# Fitting a minibinder to an arginine-rich face of the ribonuclease P protein

How does a small protein hold on to a surface crowded with positive charge? This site, on the ribonuclease P protein component from Micrococcales, is a largely helical patch where arginines and a lysine surround a few uncharged residues. A binder has to accommodate both kinds of chemistry at close quarters.

The target sequence is: MVVVQMRTHSMTDPGPTRVGFVVSKAVGDAVTRNRVKRILRHAVAARLSQIGEGQDIVIRALPSASHGVSTTGSRRLRAEVDTLLDRVCESSPSRPSPLVSR

The starting binder, 85 residues long, is: PHYKSLDDRFAAILQLSEEKLGGKPSEEDEDELDDAMLEVYNLIKSGELSPKDATDYIYNSLSPKARKYWIEIRDIFKEVFGIPQ

Modelled complex:
Amino acid sequence: MVVVQMRTHSMTDPGPTRVGFVVSKAVGDAVTRNRVKRILRHAVAARLSQIGEGQDIVIRALPSASHGVSTTGSRRLRAEVDTLLDRVCESSPSRPSPLVSR
Amino acid sequence: PHYKSLDDRFAAILQLSEEKLGGKPSEEDEDELDDAMLEVYNLIKSGELSPKDATDYIYNSLSPKARKYWIEIRDIFKEVFGIPQ
Repeated sequence: MVVVQMRTHSMTDPGPTRVGFVVSKAVGDAVTRNRVKRILRHAVAARLSQIGEGQDIVIRALPSASHGVSTTGSRRLRAEVDTLLDRVCESSPSRPSPLVSR
Repeated sequence: PHYKSLDDRFAAILQLSEEKLGGKPSEEDEDELDDAMLEVYNLIKSGELSPKDATDYIYNSLSPKARKYWIEIRDIFKEVFGIPQ
């Protein structure tokens, strides 16, 4: 339902992490798009300490993200964001423990 | 300052409202406001609700807690639709 891209700032001028959200009209009507963007923003905000500083992150909603406005769909959308953020923050598949239930 | 579609009007309302509220509502309050906005969007789109009646419709559908946030932003809704007062 989403694509996550992350780029590290220059080592000579690191700044705060910046997060951008792209939700096109292909996702749905204005209310659906705004709700999807809010879900994505909250999912990232909950993980900013793990991400740290010095990153540029873009989260792009695919058309299937429209399913994220239902109760079940919003949990799946948030879980997908969590998985993708874990992947971009950690390249290792040997994560030390399953600290979160998913 | 002329909107081309119902979708564009709601996009403007939602963006201006988010700027006004500045993250003050809880996630639960935001969900309640979103549900009310979606219902009204669909009712206006189908012709079942006039925009002039929508602000009261939203107010009546909200819990008391969410109503305080709606009061802060309902003038944005009126302005975007060109509704007096």

The structures and outcomes here all come from computation, so each effect on binding is an informed guess that has not been measured.

The binder meets the target with its first two helices. Its acidic side chains pair with the target's K25, R33, R35, R38, R41 and R78, while its L14, M37, L38 and Y41 lie against the target's D29, A30, V31 and N34. Substitutions always refer to the binder. Each design is built on and compared with the baseline, the best design so far.

## L14D

What's the likely effect of L14D? Likely a large loss in binding. In helix 1, L14 rests against the target's A30, V31 and N34; with aspartate, the binder has no reliable placement. A negative charge may suit the site overall, but here it probably gives up water and hydrophobic packing with no partner to compensate.

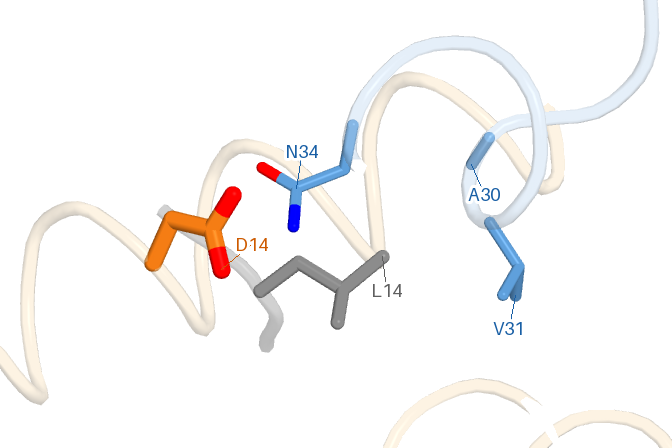
L14D laid onto the baseline pose beside target A30, V31 and N34, with the old side chain gray, the new one orange and the target's residues blue. Each close-up shows one of several predicted models, with close polar atoms joined by dashes; the text goes by what most predictions agree on, which may be fewer bonds.

## E30K

Does E30K raise, lower or preserve binding? It is predicted to lower it sharply. E30, in helix 2, lies against the target's R38 and forms a salt bridge with it. The lysine variant cannot be docked with confidence, plausibly because it brings a positive charge up to that arginine.

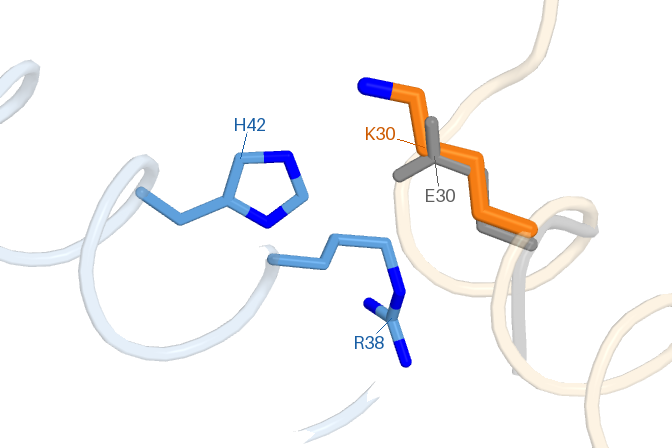
E30K overlaid on the baseline pose, with target R38 and H42.

## F10Y

What does F10Y do to affinity? It lowers it in the prediction, and the pose becomes uncertain. F10, in helix 1, only grazes the target's A30 and V31, so its contacts explain little. The added hydroxyl may sit poorly in a nonpolar space.

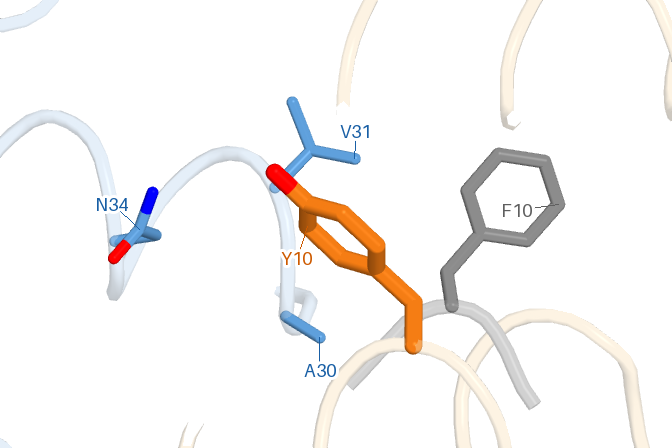
F10Y near target A30, V31 and N34.

## E30L, D31E and Y41H

Does this variant gain or lose affinity? It is expected to lose a great deal, and no dependable pose emerges. All the changes fall in helix 2. They remove the charge that E30 offers the target's R38, lengthen the acid that bridges target R35 and R38, and shrink the ring lying on target D29. Their separate costs are unknown.

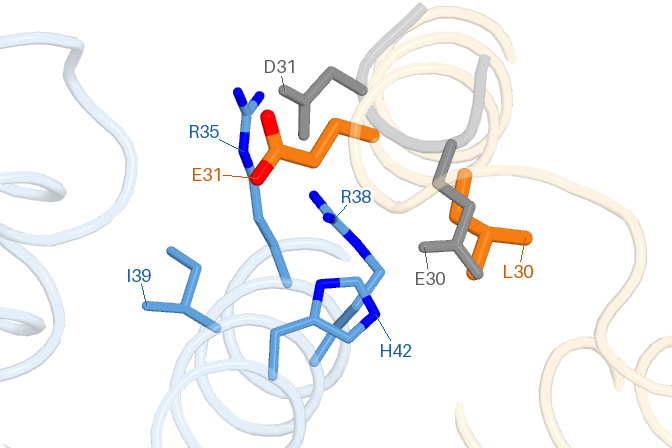
D31E and E30L on the baseline pose, with target R35, R38, I39 and H42.

## N42L

How does N42L affect the thermodynamic favourability of binding? It goes down, by computation. Neither asparagine nor leucine at this helix 2 position keeps a steady contact with the target, and the binder's F10 even gains packing against target V31. The contacts do not account for the loss.

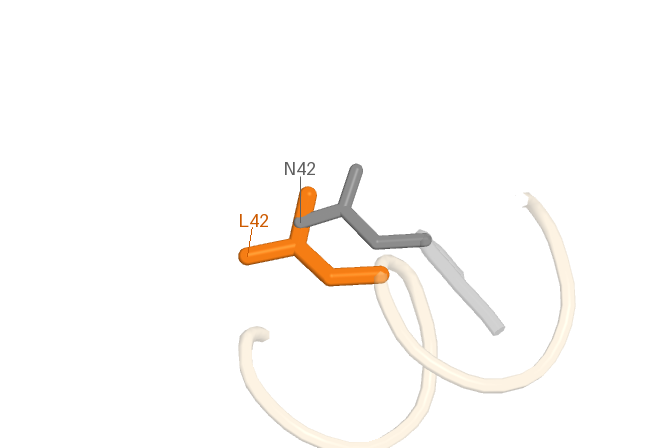
N42L, with no target residue near enough to be drawn.

## L14A, E30L and Y57R

Is this a stronger binder, a weaker binder or no change? A much weaker binder is predicted, with no settled position on the target. Alanine trims the side chain covering target A30, V31 and N34, and leucine cannot form a salt bridge to target R38. Y57, in helix 3, has no lasting target contact, though arginine there adds positive charge. Any of these could contribute.

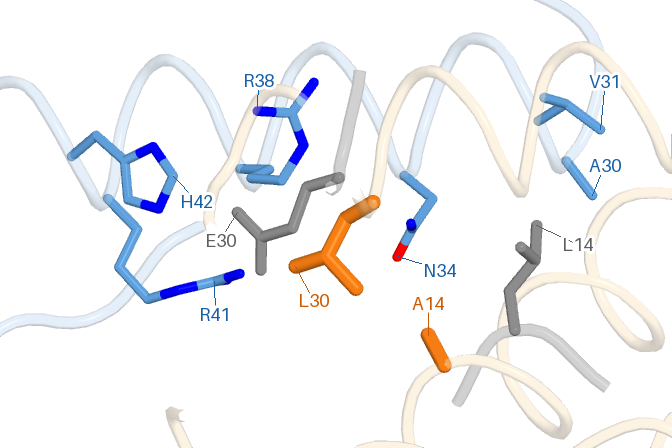
L14A and E30L on the baseline pose, with target A30, V31, N34, R38, R41 and H42.

## D7Y, E30Q and D34E

What's the likely effect of these substitutions together? Likely a steep loss in binding, with the pose left unresolved. D7, in helix 1, touches target A30, hydrogen-bonds to its backbone and pairs with target R33, an arrangement a bulky tyrosine is unlikely to copy. The binder's E30 and D34 both pair with target R38, and one is neutralised while the other is lengthened. No single cause can be picked out.

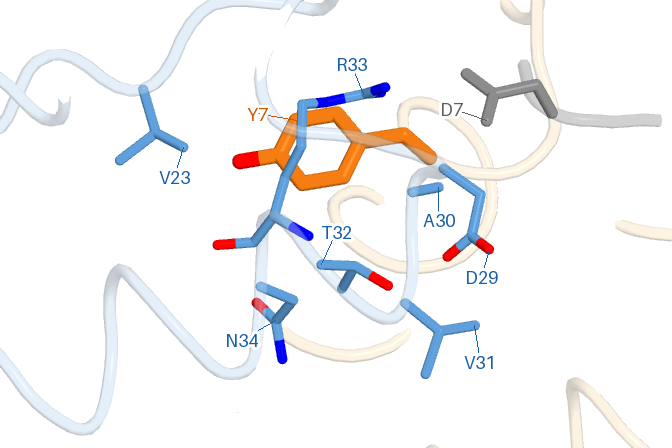
D7Y superimposed on the baseline pose, with target V23 and D29 through N34.

## A11V

Does A11V raise, lower or preserve binding? The prediction lowers it greatly and gives no trustworthy pose. A11, in helix 1, just brushes the target's A30 and R33. A light contact need not mean spare room: branched valine may crowd the interface, and it also favours a helix less than alanine does.

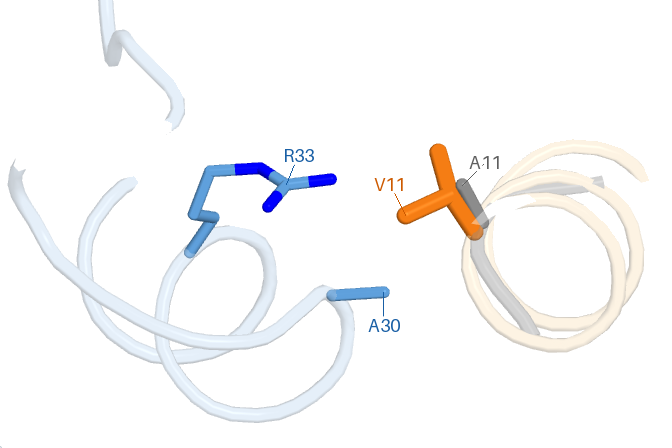
A11V on the baseline pose, beside target A30 and R33.

## D34W

What does D34W do to affinity? It lowers the computed affinity substantially. The binder's D34, in helix 2, lies against target R35 and forms a salt bridge with target R38. The tryptophan variant finds no convincing fit, presumably because a large neutral ring replaces a compact acid between those arginines.

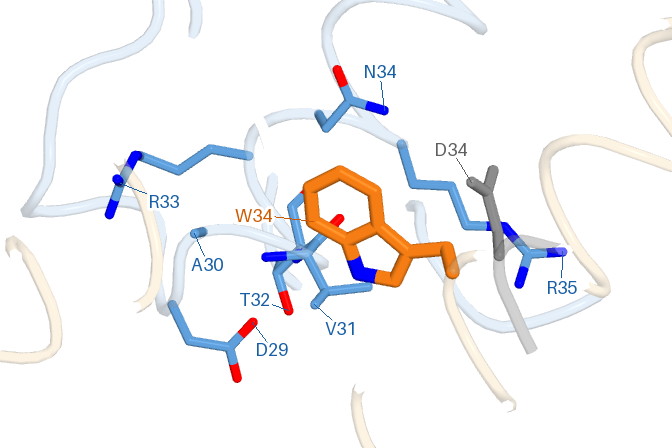
D34W overlaid on the baseline pose, with target D29 through R35.

## L14N

Does the L14N variant gain or lose affinity? It loses heavily in the prediction, and its placement is unclear. Asparagine is close to leucine in size and uncharged, so charge alone cannot explain the earlier aspartate result. The target's A30, V31 and N34 seem to call for a hydrophobic cover.

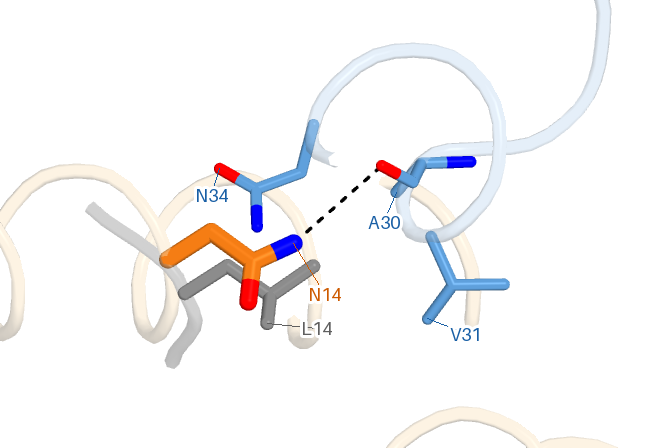
L14N beside target A30, V31 and N34.

## E27A, D34F and L38N

How does this combination affect the favourability of binding? It is predicted to fall a long way, with no well-defined complex. Helix 2 gives up the acids that pair with target R78 (from E27) and target R38 (from D34), along with the leucine on target V31. The result echoes D34W, but does not isolate position 34.

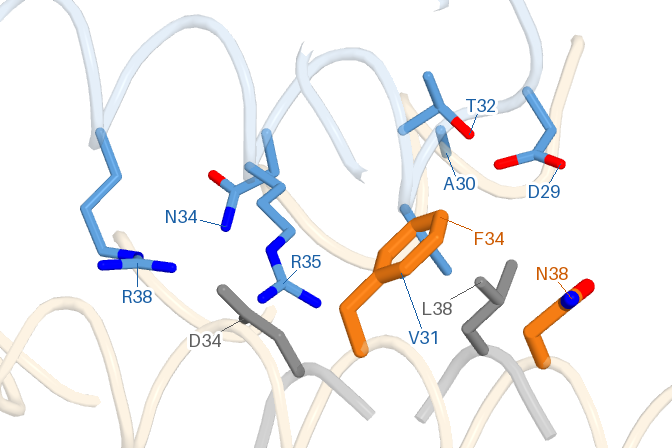
D34F and L38N on the baseline pose, with target D29 through T32, N34, R35 and R38.

## L38Q

Does L38Q make a stronger binder, a weaker binder or no change? A stronger binder, as modelled. In helix 2, L38 lies against target V31. Glutamine keeps that contact and adds a hydrogen bond to target D29, probably because it is long enough to pack with its stem while its amide reaches a polar partner. The gain comes even though the binder's D31 loses its salt bridge to target R38. This design becomes the baseline.

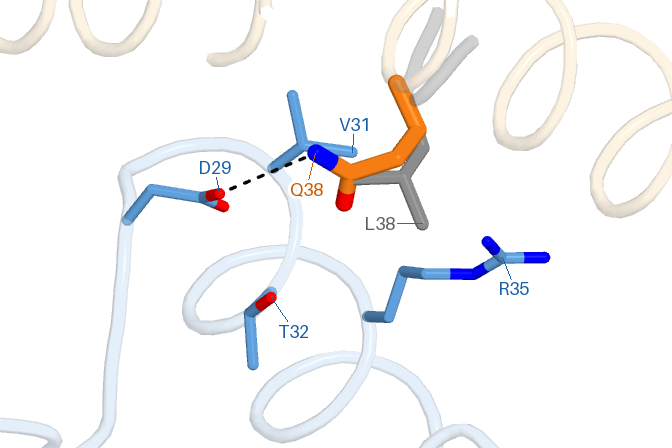
L38Q with target D29, V31, T32 and R35.

## A11S, Q15E and E30W

What's the likely effect of this trio? Likely a gain in binding. S11 brushes target A30 and R33 just as alanine does. E15, in helix 1, lightly touches target N34, where glutamine has no steady contact, and the binder's E18 now packs against N34 too.

W30 gives up the salt bridge to target R38 but still lies against it. Aromatic rings can interact well with arginine, and E15 replaces the lost negative charge, so either might help; no substitution can be credited alone. All three join L38Q in the baseline.

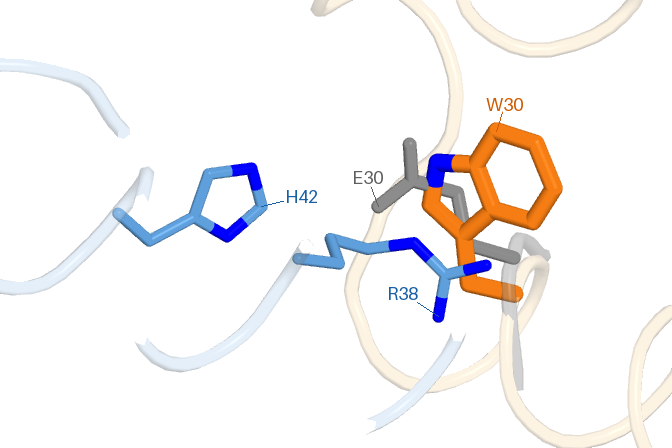
E30W beside target R38 and H42.

## E18R

Does E18R raise, lower or preserve binding? It is expected to lower it severely. In the baseline, E18 of helix 1 packs against and hydrogen-bonds to target N34, and forms salt bridges with target R38 and R41. Arginine instead presses against R41, placing like charges together, the probable cause of the loss. The binder's E27 and D31 pick up salt bridges to target R38, and its D34 a hydrogen bond to target N34, but these do not make up for it.

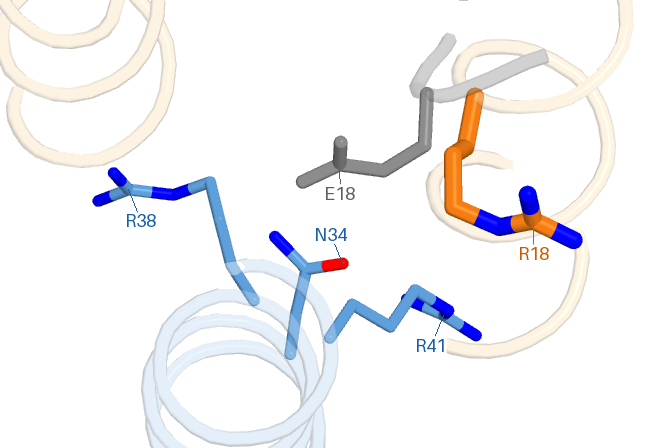
E18R with target N34, R38 and R41.

## E27A, Q38R and Y41W

What do these substitutions do to affinity? They are predicted to lower it greatly, leaving the binding mode in doubt. Alanine removes the acid facing target R78, arginine replaces the glutamine bonded to target D29, and tryptophan enlarges the ring resting on D29. Arginine might pair with that aspartate, yet it also adds positive charge at an already positive site. The blame cannot be divided.

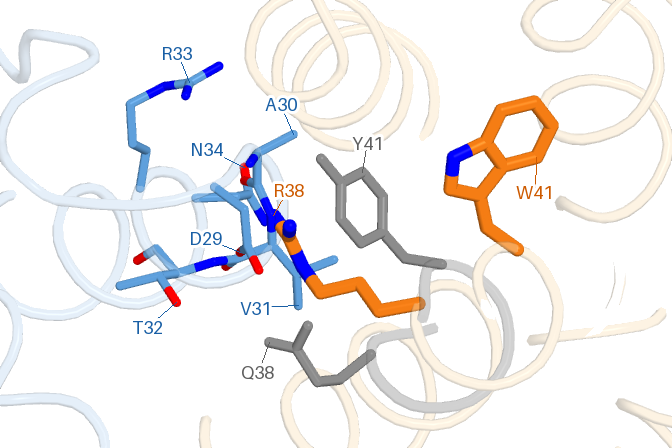
Q38R and Y41W superimposed on the baseline pose, with target D29 through N34.

## D35S

Does the D35S variant gain or lose affinity? Neither; predicted affinity is about the same. The binder's D35, in helix 2, forms a salt bridge with target R35, whereas serine makes no steady contact. That arginine also pairs with the binder's D31 and D34, which may make this bridge dispensable. The baseline keeps D35.

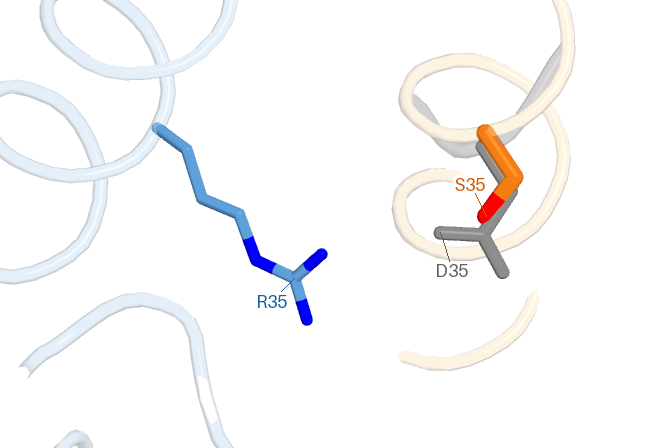
D35S beside target R35.

## D7N

How does D7N affect the favourability of binding? The computed favourability drops steeply. Asparagine keeps the packing and backbone hydrogen bond at target A30, but loses the salt bridge to target R33. Other helix 1 contacts go too: D8 with target K25, L14 with target A30, and the packing of E18 on target N34. Since the shape hardly changes, the charge of D7 appears to help seat the whole helix.

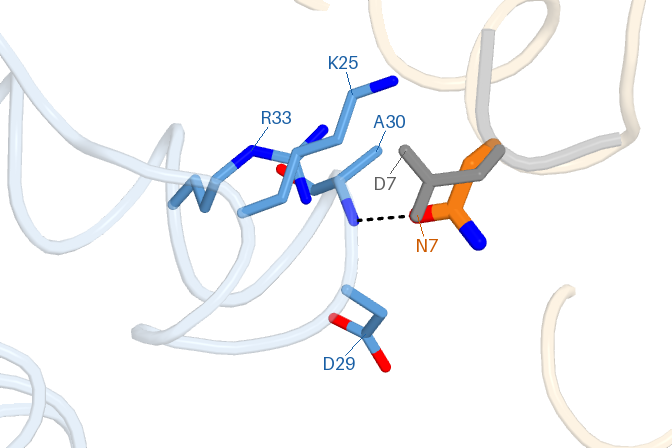
D7N with target K25, D29, A30 and R33.

## D7T, L14G and G23A

Is this a stronger binder, a weaker binder or no change? A far weaker binder is predicted, in a shifted pose. T7 still touches target A30 but loses the hydrogen bond and the salt bridge to target R33. G14 retains only a glancing contact with target N34, and A23, in a loop, newly grazes target H42.

The binder's F10 gains packing on target V31, while D8 lets go of target K25 and E18 loses its hold on target N34. The result agrees with the single substitutions at positions 7 and 14, without separating their effects.

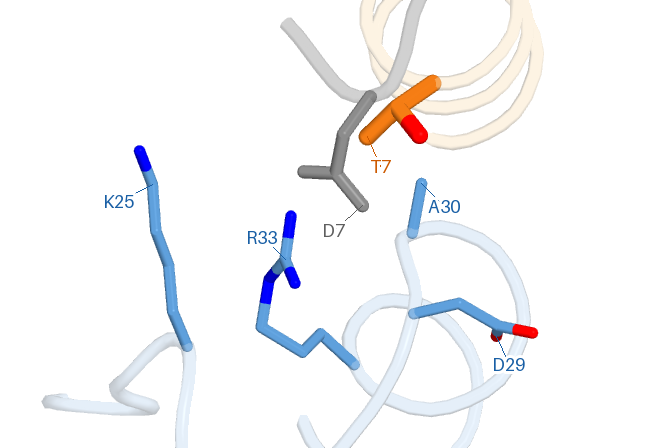
D7T with target K25, D29, A30 and R33.

## F10N

What's the likely effect of F10N? Likely a large loss in binding, with no credible pose. Although F10 only skims target A30 and V31, both tyrosine and asparagine fare worse there. The nonpolar ring may support the packing of the binder's helices, a role that target contacts would not reveal.

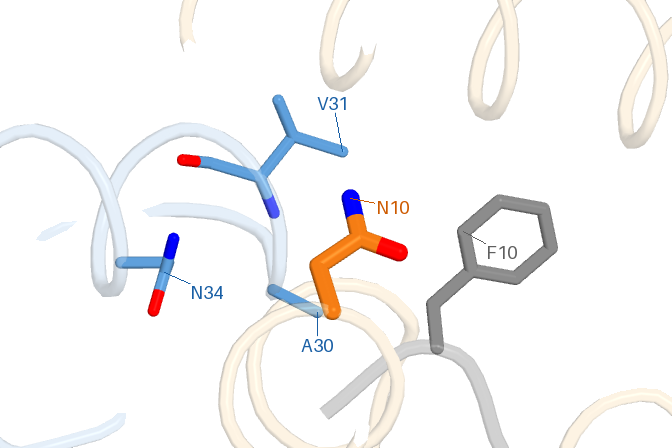
F10N on the baseline pose, near target A30, V31 and N34.

## What this target wants from a binder

The best design carries A11S, Q15E, E30W and L38Q. It is predicted to bind far better than the starting design, with a confidently modelled interface.

Its sequence is: PHYKSLDDRFSAILELSEEKLGGKPSEEDWDELDDAMQEVYNLIKSGELSPKDATDYIYNSLSPKARKYWIEIRDIFKEVFGIPQ

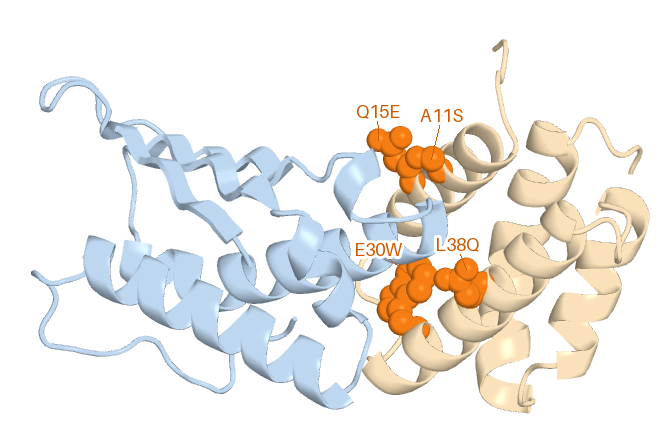
The final complex, with the target pale blue, the binder pale orange and the side chains that differ from the start as orange spheres.

The predictions favour a hydrophobic contact surrounded by well-placed acids. On the binder, L14 covers target A30, V31 and N34, with a nonpolar F10 and a small, unbranched residue at position 11 nearby. The best-supported acids are D7 facing target R33, E18 facing target R38 and R41, and D34 facing target R35 and R38. D8, E27 and D31 add pairings with target K25, R78 and R35 respectively, though none is tested alone, and the acid at binder position 35 appears optional.

Uncharged side chains complete the interface. The binder's Q38 touches target V31 while hydrogen-bonding to target D29, where Y41 also rests. Tryptophan at binder position 30 can lie against target R38 without a salt bridge, at least alongside S11 and E15.

The predictions disfavour positive charge at binder positions 18 and 30, a neutral residue at 7, polar groups at 10 and 14, valine at 11 and a bulky ring at 34. They also caution against leucine at 42, even though that position makes no steady contact with the target.